The antibody covers a patch where exposed strands meet the loops between them. The patch is rich in lysine, with a few greasy side chains set among the positive charges. The target is a PAAR domain-containing protein from Telluria group; proteins of this family typically cap the spike of bacterial type VI secretion systems. Nobody has measured binding here: the structures and the outcomes alike are computed by a structure prediction model.

Target sequence: MDLTGDHMKDSKGRGVVRLGDKTSHGGKVISACSDFKVLNKAVVLQGDKVVCPKCKGTFPIQPKKGDRTHDGKLVAYDGDKAVCGAKLLSSIQ

Starting antibody, heavy and light variable domains: VH: EVQLVESGGGLVQPGGSLRLSCAASGFTISDYYIHWVRQAPGKGLEWVGWIWAGDGDTDYADSVKGRFTISADTSKNTAYLQMNSLRAEDTAVYYCARLEQGSFYWGQGTLVTVSS VL: DIQMTQSPSSLSASVGDRVTITCRASQDIDYYLAWYQQKPGKAPKLLIYSASKLQSGVPSRFSGSGSGTDFTLTISSLQPEDFATYYCQQYYTTTLTFGQGTKVEIK

Structure prediction before any mutation:
Amino acid sequence: MDLTGDHMKDSKGRGVVRLGDKTSHGGKVISACSDFKVLNKAVVLQGDKVVCPKCKGTFPIQPKKGDRTHDGKLVAYDGDKAVCGAKLLSSIQ
Amino acid sequence: EVQLVESGGGLVQPGGSLRLSCAASGFTISDYYIHWVRQAPGKGLEWVGWIWAGDGDTDYADSVKGRFTISADTSKNTAYLQMNSLRAEDTAVYYCARLEQGSFYWGQGTLVTVSS
Amino acid sequence: DIQMTQSPSSLSASVGDRVTITCRASQDIDYYLAWYQQKPGKAPKLLIYSASKLQSGVPSRFSGSGSGTDFTLTISSLQPEDFATYYCQQYYTTTLTFGQGTKVEIK
């Protein structure tokens, strides 16, 4: 399902994180939900993967708290972190 | 080279307070979770809590909530563990750590002994 | 929090034996699991990360397997230097919980 509008951002205006979005550690998100898209890119959930060059590995994403879940997992938004500490940088303005 | 050095351990009476330091070098703590982990003599490893030093956000294990506070001074590249209302079961070697390549990058630890 | 349950709590084995230690997570942690070895008076040493990936410098007799909730550390031929306590640790969440440990004693 490819959704727009209120699904692009949370209640605080943070853009949703999608597959391929970058991190503050110079890495990127390499996995995402298979059945939830925003603007034709898969939405990233709790437990999805970041590759991190600074932390030398692949790490799961843990959103702190969000407005929305999908299949019981939190949706990730701009500024949420991977377990290594890298911040996710949403491509949605 | 990444290094984490704990200090500030010692002997303290039950109900007392102690502040531990975790000095980091080889990286800037403001972009990372800094964890505290402890190990009581002859016992297993127990996660205590973390700080994300850049924004000061923290989380704690239930066993220490309300008694322990983690803070950071990013200008000194150092994290702190303030321990209050200490109990005998808080006796442990305390480590600070950073997650790298699926594991902790450990300091050498500092011993805290809570005894009358 | 995610609970990590190790089995057994201790075991005795002879040099050359195959040793298997298990770790079970209270929820699906994908492959975000590490195994450590700890000898008395020392900090824990990483053996395995990502459930099955061997850390550099660790002997090939150590191996890890599993995903989801059930994980195994195997020592294919126990050596005298493998006397230690072994811990699993999840890193699926920032609340980084450990198993209670497995003490391996050499007969």
């Amino acid at each position: 399902m490819d959704l727009t509008g209120d699904h692009m951002k949370d209640s605080k205006g943070r853009g949703v994180v999608r597959l391929g979005d970058k991190t503050s550690h110079g890495g990127k998100v390499i996995s995402a939900c298979s059945d939830f898209k925003v603007l034709n890119k898969a939405v990233v959930l709790q437990g999805d993967k970041v590759v991190c060059p600074k932390c030398k590995g692949t790490f799961p994403i843990q959103p702190k708290k969000g407005d929305r879940t999908h299949d019981g997992k939190l949706v990730a938004y701009d500024g949420d972190k991977a377990v290594c500490g890298a911040k996710l940088l949403s491509s949605i303005q | 080279e990444v290094q984490l050095v704990e200090s500030g351990g010692g002997l303290v009476q039950p109900g007392g307070s102690l502040r531990l330091s975790c000095a980091a070098s080889g990286f800037t703590i403001s972009d990372y979770y800094i964890h505290w982990v402890r190990q009581a003599p002859g016992k297993g490893l127990e996660w205590v809590g973390w700080i994300w030093a850049g924004d000061g956000d923290t989380d704690y294990a239930d066993s220490v909530k309300g008694r322990f506070t983690i803070s950071a001074d990013t200008s000194k590249n150092t994290a702190y563990l303030q321990m209050n209302s200490l109990r005998a079961e808080d006796t442990a070697v305390y480590y600070c750590a950073r997650l790298e390549q699926g594991s902790f990058y450990w300091g050498q630890g500092t011993l805290v002994t809570v005894s009358s | 929090d995610i609970q990590m349950t190790q089995s057994p709590s201790s075991l005795s084995a002879s040099v050359g034996d195959r040793v298997t230690i298990t770790c079970r997570a209270s929820q699906d942690i994908d492959y975000y699991l590490a195994w450590y070895q700890q000898k008395p008076g020392k900090a824990p040493k990483l053996l395995i990360y990502s459930a099955s990936k061997l850390q550099s410098g660790v002997p090939s007799r150590f191996s890890g397997s599993g995903s989801g909730t059930d994980f195994t550390l195997t020592i294919s031929s126990l050596q005298p230097e493998d006397f230690a306590t072994y811990y699993c640790q999840q890193y699926y969440t920032t609340t980084l919980t450990f198993g209670q440990g497995t003490k391996v004693e050499i007969k």

Residues are numbered sequentially along each chain. On the target, the lysines are K49, K54, K56, K64, K81 and K87, the greasy spots are F59, P60 and V83, and H25 and C55 sit in loops. In the starting model, the heavy chain meets H25 and C55 through Y32, the K81 to G85 stretch through Y33 and W52, and K56 through E100. The light chain reaches K49 with Y31, and F59 and P60 with Y32. Each step below tests one or two swaps on the working design, meaning the best one so far.

## Step 1: heavy E100Y with light Y31I

Q: Heavy E100, in CDR-H3, lies against target C55 and pairs its charge with K56. Light Y31, in CDR-L1, rests on K49. Is binding to the target diminished in the E100Y and Y31I variant?

A: No; it is predicted to be enhanced. Heavy Y100 gives up the salt bridge but covers both C55 and K56, while light I31 keeps only a slight touch on K49. The broad aromatic ring may suit this spot better than a charge does, though the two swaps are not separated. Both are carried forward in the working design.

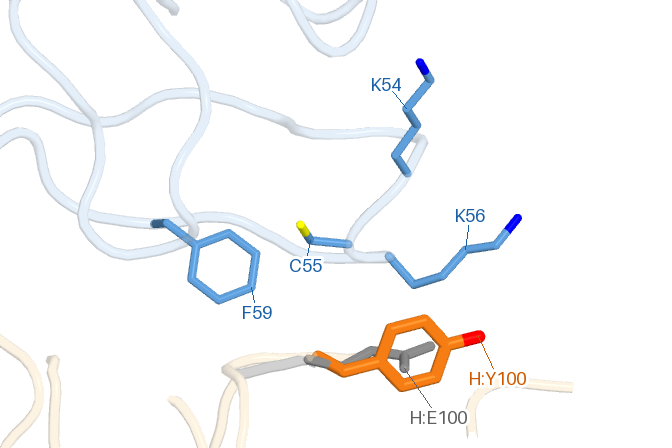
Close-up of heavy E100Y near target K54, C55, K56 and F59, with the old side chain gray, the new one orange and the target's residues blue. The close-ups each come from a single predicted structure, whose polar contacts are dashed; the text follows the consensus of the predictions, so the two can differ.

## Step 2: heavy D31E

Q: Heavy D31, in CDR-H1, hydrogen-bonds to target H25 through its backbone. Is D31E, which lengthens the side chain and keeps its charge, likely to strengthen binding?

A: No, it is probably neutral by the model's reckoning. The backbone bond to H25 stays, and E31 adds a salt bridge with K54. Perhaps the acid at 31 already benefits from the positive surroundings, so the new pairing adds little. The working design keeps D31.

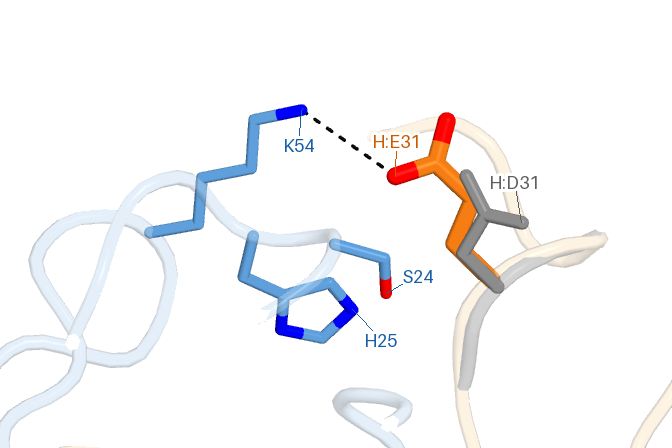
Close-up of heavy D31E near target S24, H25 and K54.

## Step 3: heavy D31S with heavy Y100E

Q: Suppose heavy D31 becomes a small neutral serine while heavy Y100 returns to glutamate. Will D31S and Y100E let the binder engage the target more strongly?

A: No, less strongly, the model predicts. S31 keeps the backbone bond to H25, and E100 still lies against C55 and K56, but without a listed salt bridge. Losing the aromatic ring at 100 and the charge at 31 may both matter; this pair cannot apportion the blame. The working design is unchanged.

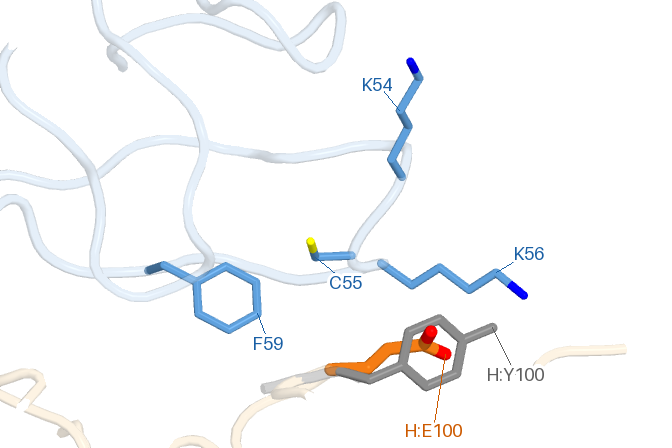
Close-up of heavy Y100E near target K54, C55, K56 and F59.

## Step 4: heavy W52D with light T93I

Q: Heavy W52, in CDR-H2, spreads over K81 and K87, and its side chain hydrogen-bonds to the backbone of G85. Light T93, in CDR-L3, sits against Q62. Is binding to the target diminished in the W52D and T93I variant?

A: Yes, diminished, according to the prediction. D52 forms a salt bridge with K81 but loses the cover over K87 and the bond to G85. Light I93 still rests on Q62. A likely reading is that one charge pair does not repay the loss of a large aromatic surface, although the swaps were made together. W52 and T93 stay.

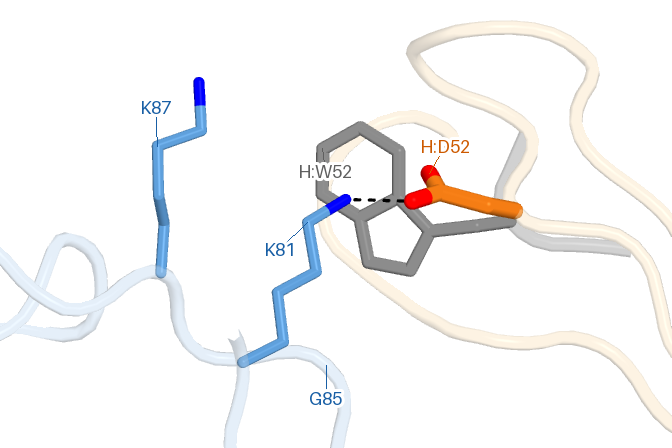
Close-up of heavy W52D near target K81, G85 and K87.

## Step 5: heavy G102E

Q: Heavy G102, in CDR-H3, makes only glancing contact with C55, K56 and F59. Is G102E likely to strengthen binding?

A: No, probably neutral, as modelled. E102 gains plenty on paper: it lies against G57, T58 and F59 and hydrogen-bonds to T58, including its backbone. The contacts do not show why this brings no predicted gain. G102 remains in the working design.

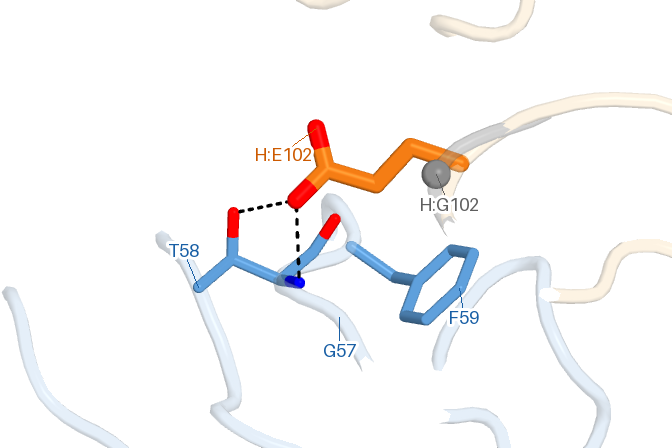
Close-up of heavy G102E near target G57, T58 and F59.

## Step 6: heavy D31A

Q: Alanine at heavy 31 removes the carboxylate and leaves a stub. Will D31A let the binder engage the target more strongly?

A: No, far less strongly in the model's prediction. The listed contact does not explain it, since the backbone of A31 still bonds to H25. What disappears is a negative charge facing a lysine-rich surface, with K54 near enough for the longer E31 to have paired with it. That loss is a plausible cause. D31 stays.

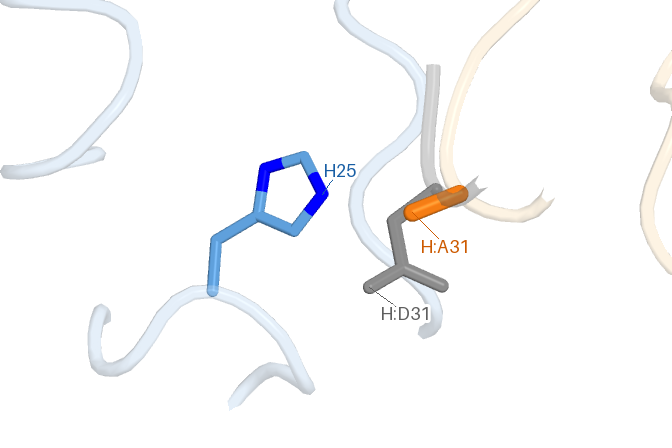
Close-up of heavy D31A near target H25.

## Step 7: heavy W52E with light Y91M

Q: Here heavy W52 gives way to a longer acid than before, and light Y91, a CDR-L3 residue resting on F59, becomes methionine. Is binding to the target diminished in the W52E and Y91M variant?

A: Yes, and the predicted drop is large. E52 forms salt bridges with K64 and K81 and still covers K81, but it no longer reaches K87 or bonds to G85. Light M91 leaves F59 for faint contact with P60 and V83. Lost aromatic surface is the common thread, though the share of each swap is unknown. Neither is kept.

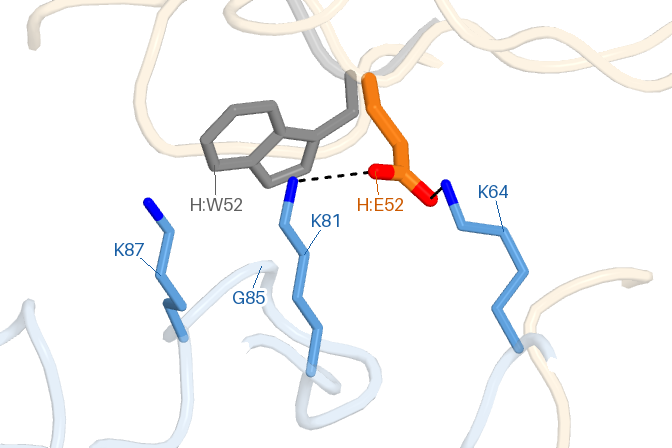
Close-up of heavy W52E near target K64, K81, G85 and K87.

## Step 8: heavy Y32F with light Y92R

Q: Heavy Y32, in CDR-H1, covers H25 and C55; light Y92, in CDR-L3, sits on G47. Is the Y32F and Y92R pair likely to strengthen binding?

A: No, it probably weakens it, the model suggests. Heavy F32 keeps both contacts and adds K54, while light R92 moves from G47 to P60. Bringing a positive arginine to a target crowded with lysines is a plausible cost, but the pair leaves this unproven. Both tyrosines stay.

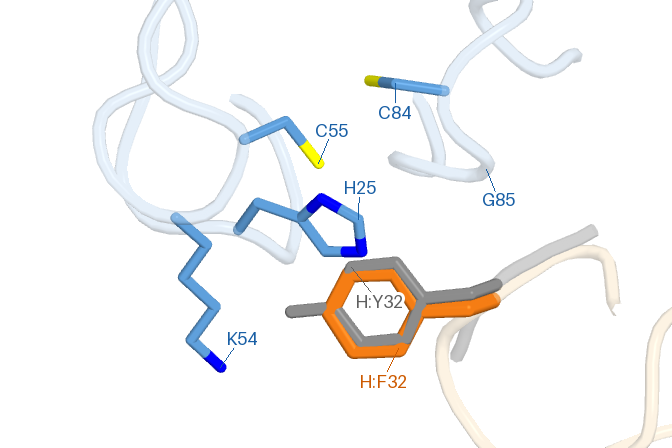
Close-up of heavy Y32F near target H25, K54, C55, C84 and G85.

## Step 9: heavy D57I

Q: Heavy D57, in CDR-H2, forms a salt bridge with K64. Will D57I let the binder engage the target more strongly?

A: No, less strongly, by prediction. I57 has no steady contact with the target, so the salt bridge goes and nothing replaces it. An uncharged, greasy side chain has little to offer a lysine. D57 is retained.

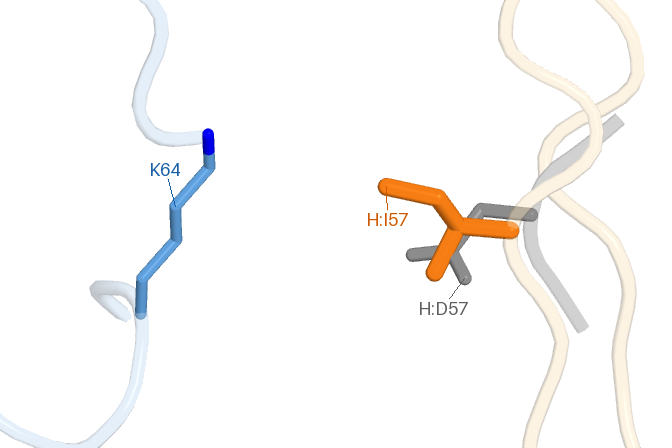
Close-up of heavy D57I near target K64.

## Step 10: heavy D31N

Q: Asparagine nearly matches aspartate in size but carries no charge. Is binding to the target diminished in the heavy D31N variant?

A: Yes, diminished, the model predicts. The backbone bond to H25 is again intact, so the contacts alone do not account for the result. Because size barely changes, the missing negative charge is the likelier reason. The working design keeps D31.

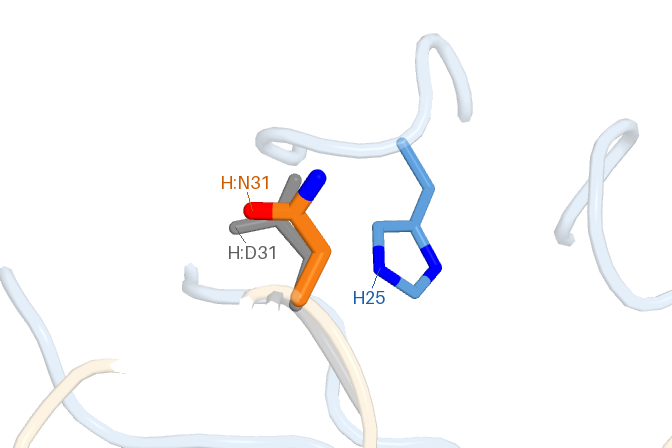
Close-up of heavy D31N near target H25.

## Step 11: heavy D57F with light T93H

Q: Now heavy 57 receives a bulky aromatic ring and light T93 becomes histidine. Is the D57F and T93H pair likely to strengthen binding?

A: No, it probably weakens it, on the model's evidence. F57 only grazes K64, where D57 held a salt bridge, while light H93 still lies against Q62. The lost charge pairing is a reasonable suspect, though the histidine's effect is not isolated. Both original residues stay.

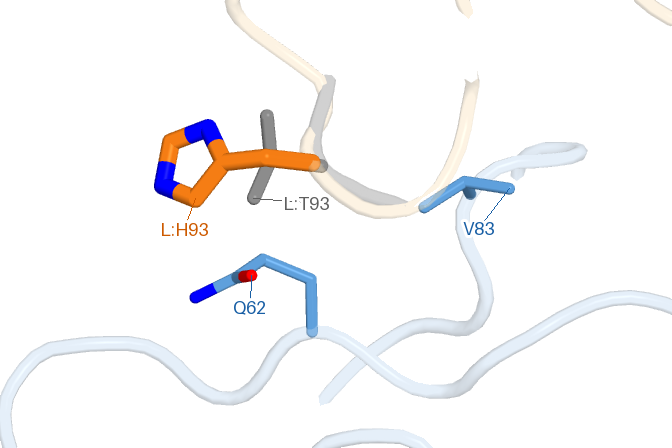
Close-up of light T93H near target Q62 and V83.

## Step 12: heavy Y33M

Q: Heavy Y33, in CDR-H1, lies across K81, V83 and G85. Will Y33M, greasy but not aromatic, let the binder engage the target more strongly?

A: No, far less strongly, the prediction says. M33 still meets K81 and G85 but loses V83. Heavy D57 gains a salt bridge with K81, which evidently does not make up for it. The tyrosine's ring seems to matter here beyond simple greasiness. Y33 remains.

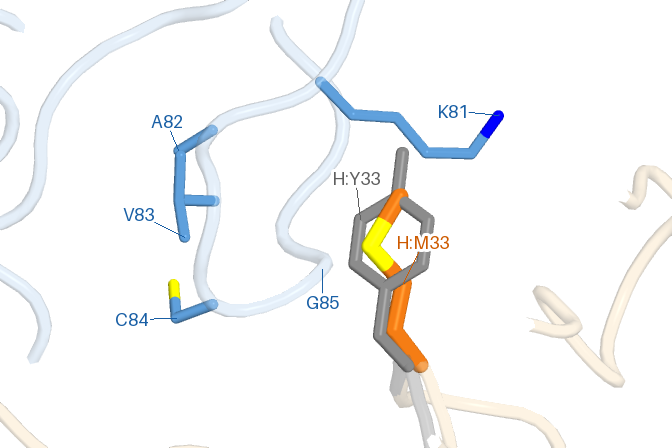
Close-up of heavy Y33M near target K81, A82, V83, C84 and G85.

## Step 13: light Y32F

Q: Light Y32, in CDR-L1, sits against K49, F59 and P60 in the working design. Is binding to the target diminished when Y32F removes only its hydroxyl?

A: No; it is predicted to be enhanced. F32 touches the same three residues, so the contact list does not explain the gain. One possibility is that a fully greasy ring is more at ease beside F59 and P60. Light F32 joins heavy Y100 and light I31 in the working design.

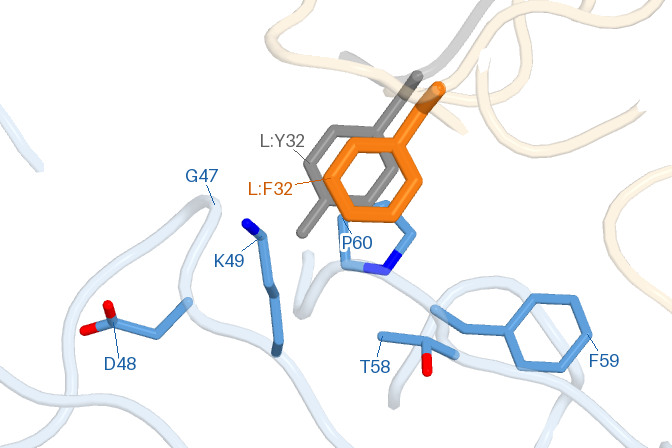
Close-up of light Y32F near target G47, D48, K49, T58, F59 and P60.

## Step 14: heavy Y32W with heavy Y33N

Q: Two neighbours in CDR-H1 change together: heavy Y32 becomes a larger aromatic and heavy Y33 a small polar residue. Is the Y32W and Y33N pair likely to strengthen binding?

A: No, it probably weakens it, and by a large predicted margin. W32 holds H25 and C55 and adds K54. N33 keeps only a side-chain hydrogen bond to the backbone of V83, losing the cover over K81, V83 and G85. That lost aromatic surface is the likelier culprit, but the swaps are not separated. Neither is kept.

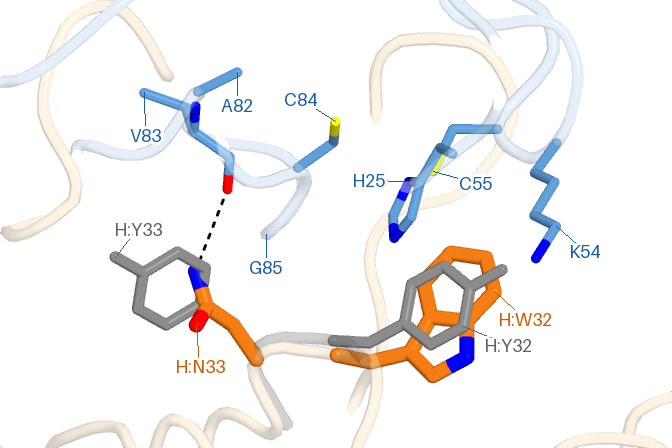
Close-up of heavy Y32W and heavy Y33N near target H25, K54, C55, A82, V83, C84 and G85.

## Step 15: heavy Y33Q with light T94I

Q: Heavy Y33 becomes glutamine, and light T94, a CDR-L3 residue resting on V83, becomes isoleucine. Will Y33Q and T94I let the binder engage the target more strongly?

A: No, far less strongly, as computed. Q33 makes only weak contact with V83, C84 and G85, light I94 shifts from V83 to Q62, and heavy W52 loses its bond to G85. A flexible polar chain is probably a poor stand-in for the tyrosine ring, though T94I may contribute. The working design stands.

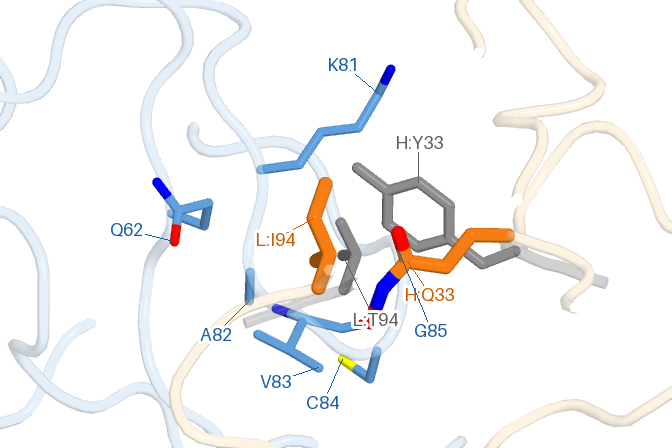
Close-up of heavy Y33Q and light T94I near target Q62, K81, A82, V83, C84 and G85.

## The final design

Q: Which design is best overall?

A: The one from step 13, carrying heavy E100Y, light Y31I and light Y32F. It is predicted to be far better than the start.

Final antibody, heavy and light variable domains: VH: EVQLVESGGGLVQPGGSLRLSCAASGFTISDYYIHWVRQAPGKGLEWVGWIWAGDGDTDYADSVKGRFTISADTSKNTAYLQMNSLRAEDTAVYYCARLYQGSFYWGQGTLVTVSS VL: DIQMTQSPSSLSASVGDRVTITCRASQDIDIFLAWYQQKPGKAPKLLIYSASKLQSGVPSRFSGSGSGTDFTLTISSLQPEDFATYYCQQYYTTTLTFGQGTKVEIK

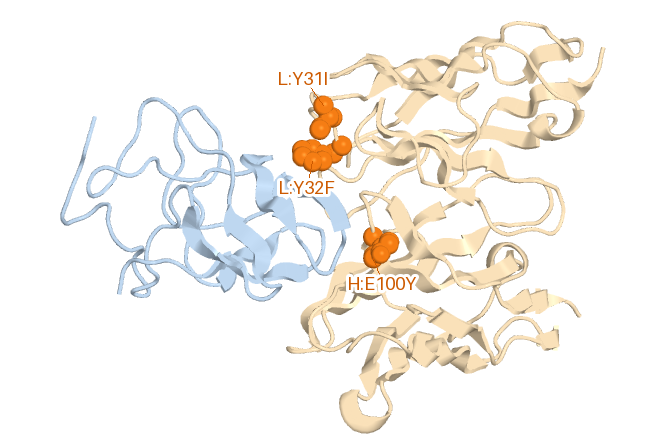
The whole final complex, with the target pale blue, the binder pale orange and the side chains that differ from the start shown as orange spheres.

## What this target wants

Q: What do the predictions favor in a binder for this surface?

A: They favor aromatic cover over the lysine-rich strands, with acids at selected edges. Heavy 33 calls for tyrosine: methionine alone fares far worse, and asparagine and glutamine do too, each alongside another swap. Heavy 52 appears to want tryptophan over K81 and K87, since both acids there lose ground despite new salt bridges, though always with a light-chain partner swap. Heavy 100 seems to prefer tyrosine to glutamate against C55 and K56, again only in paired tests.

Heavy 31 should stay acidic: aspartate and glutamate rank alike, while alanine and asparagine alone are worse. Heavy 57 also favors aspartate, although its salt bridge with K64 is absent from the final model's contacts. Light 32 does best as phenylalanine beside F59 and P60.

What to avoid is trading a central aromatic for a charge or a small polar group, or neutralizing the acids at heavy 31 and 57. Arginine at light 92 is a doubtful choice too. Extra contacts are no guarantee, as heavy G102E shows.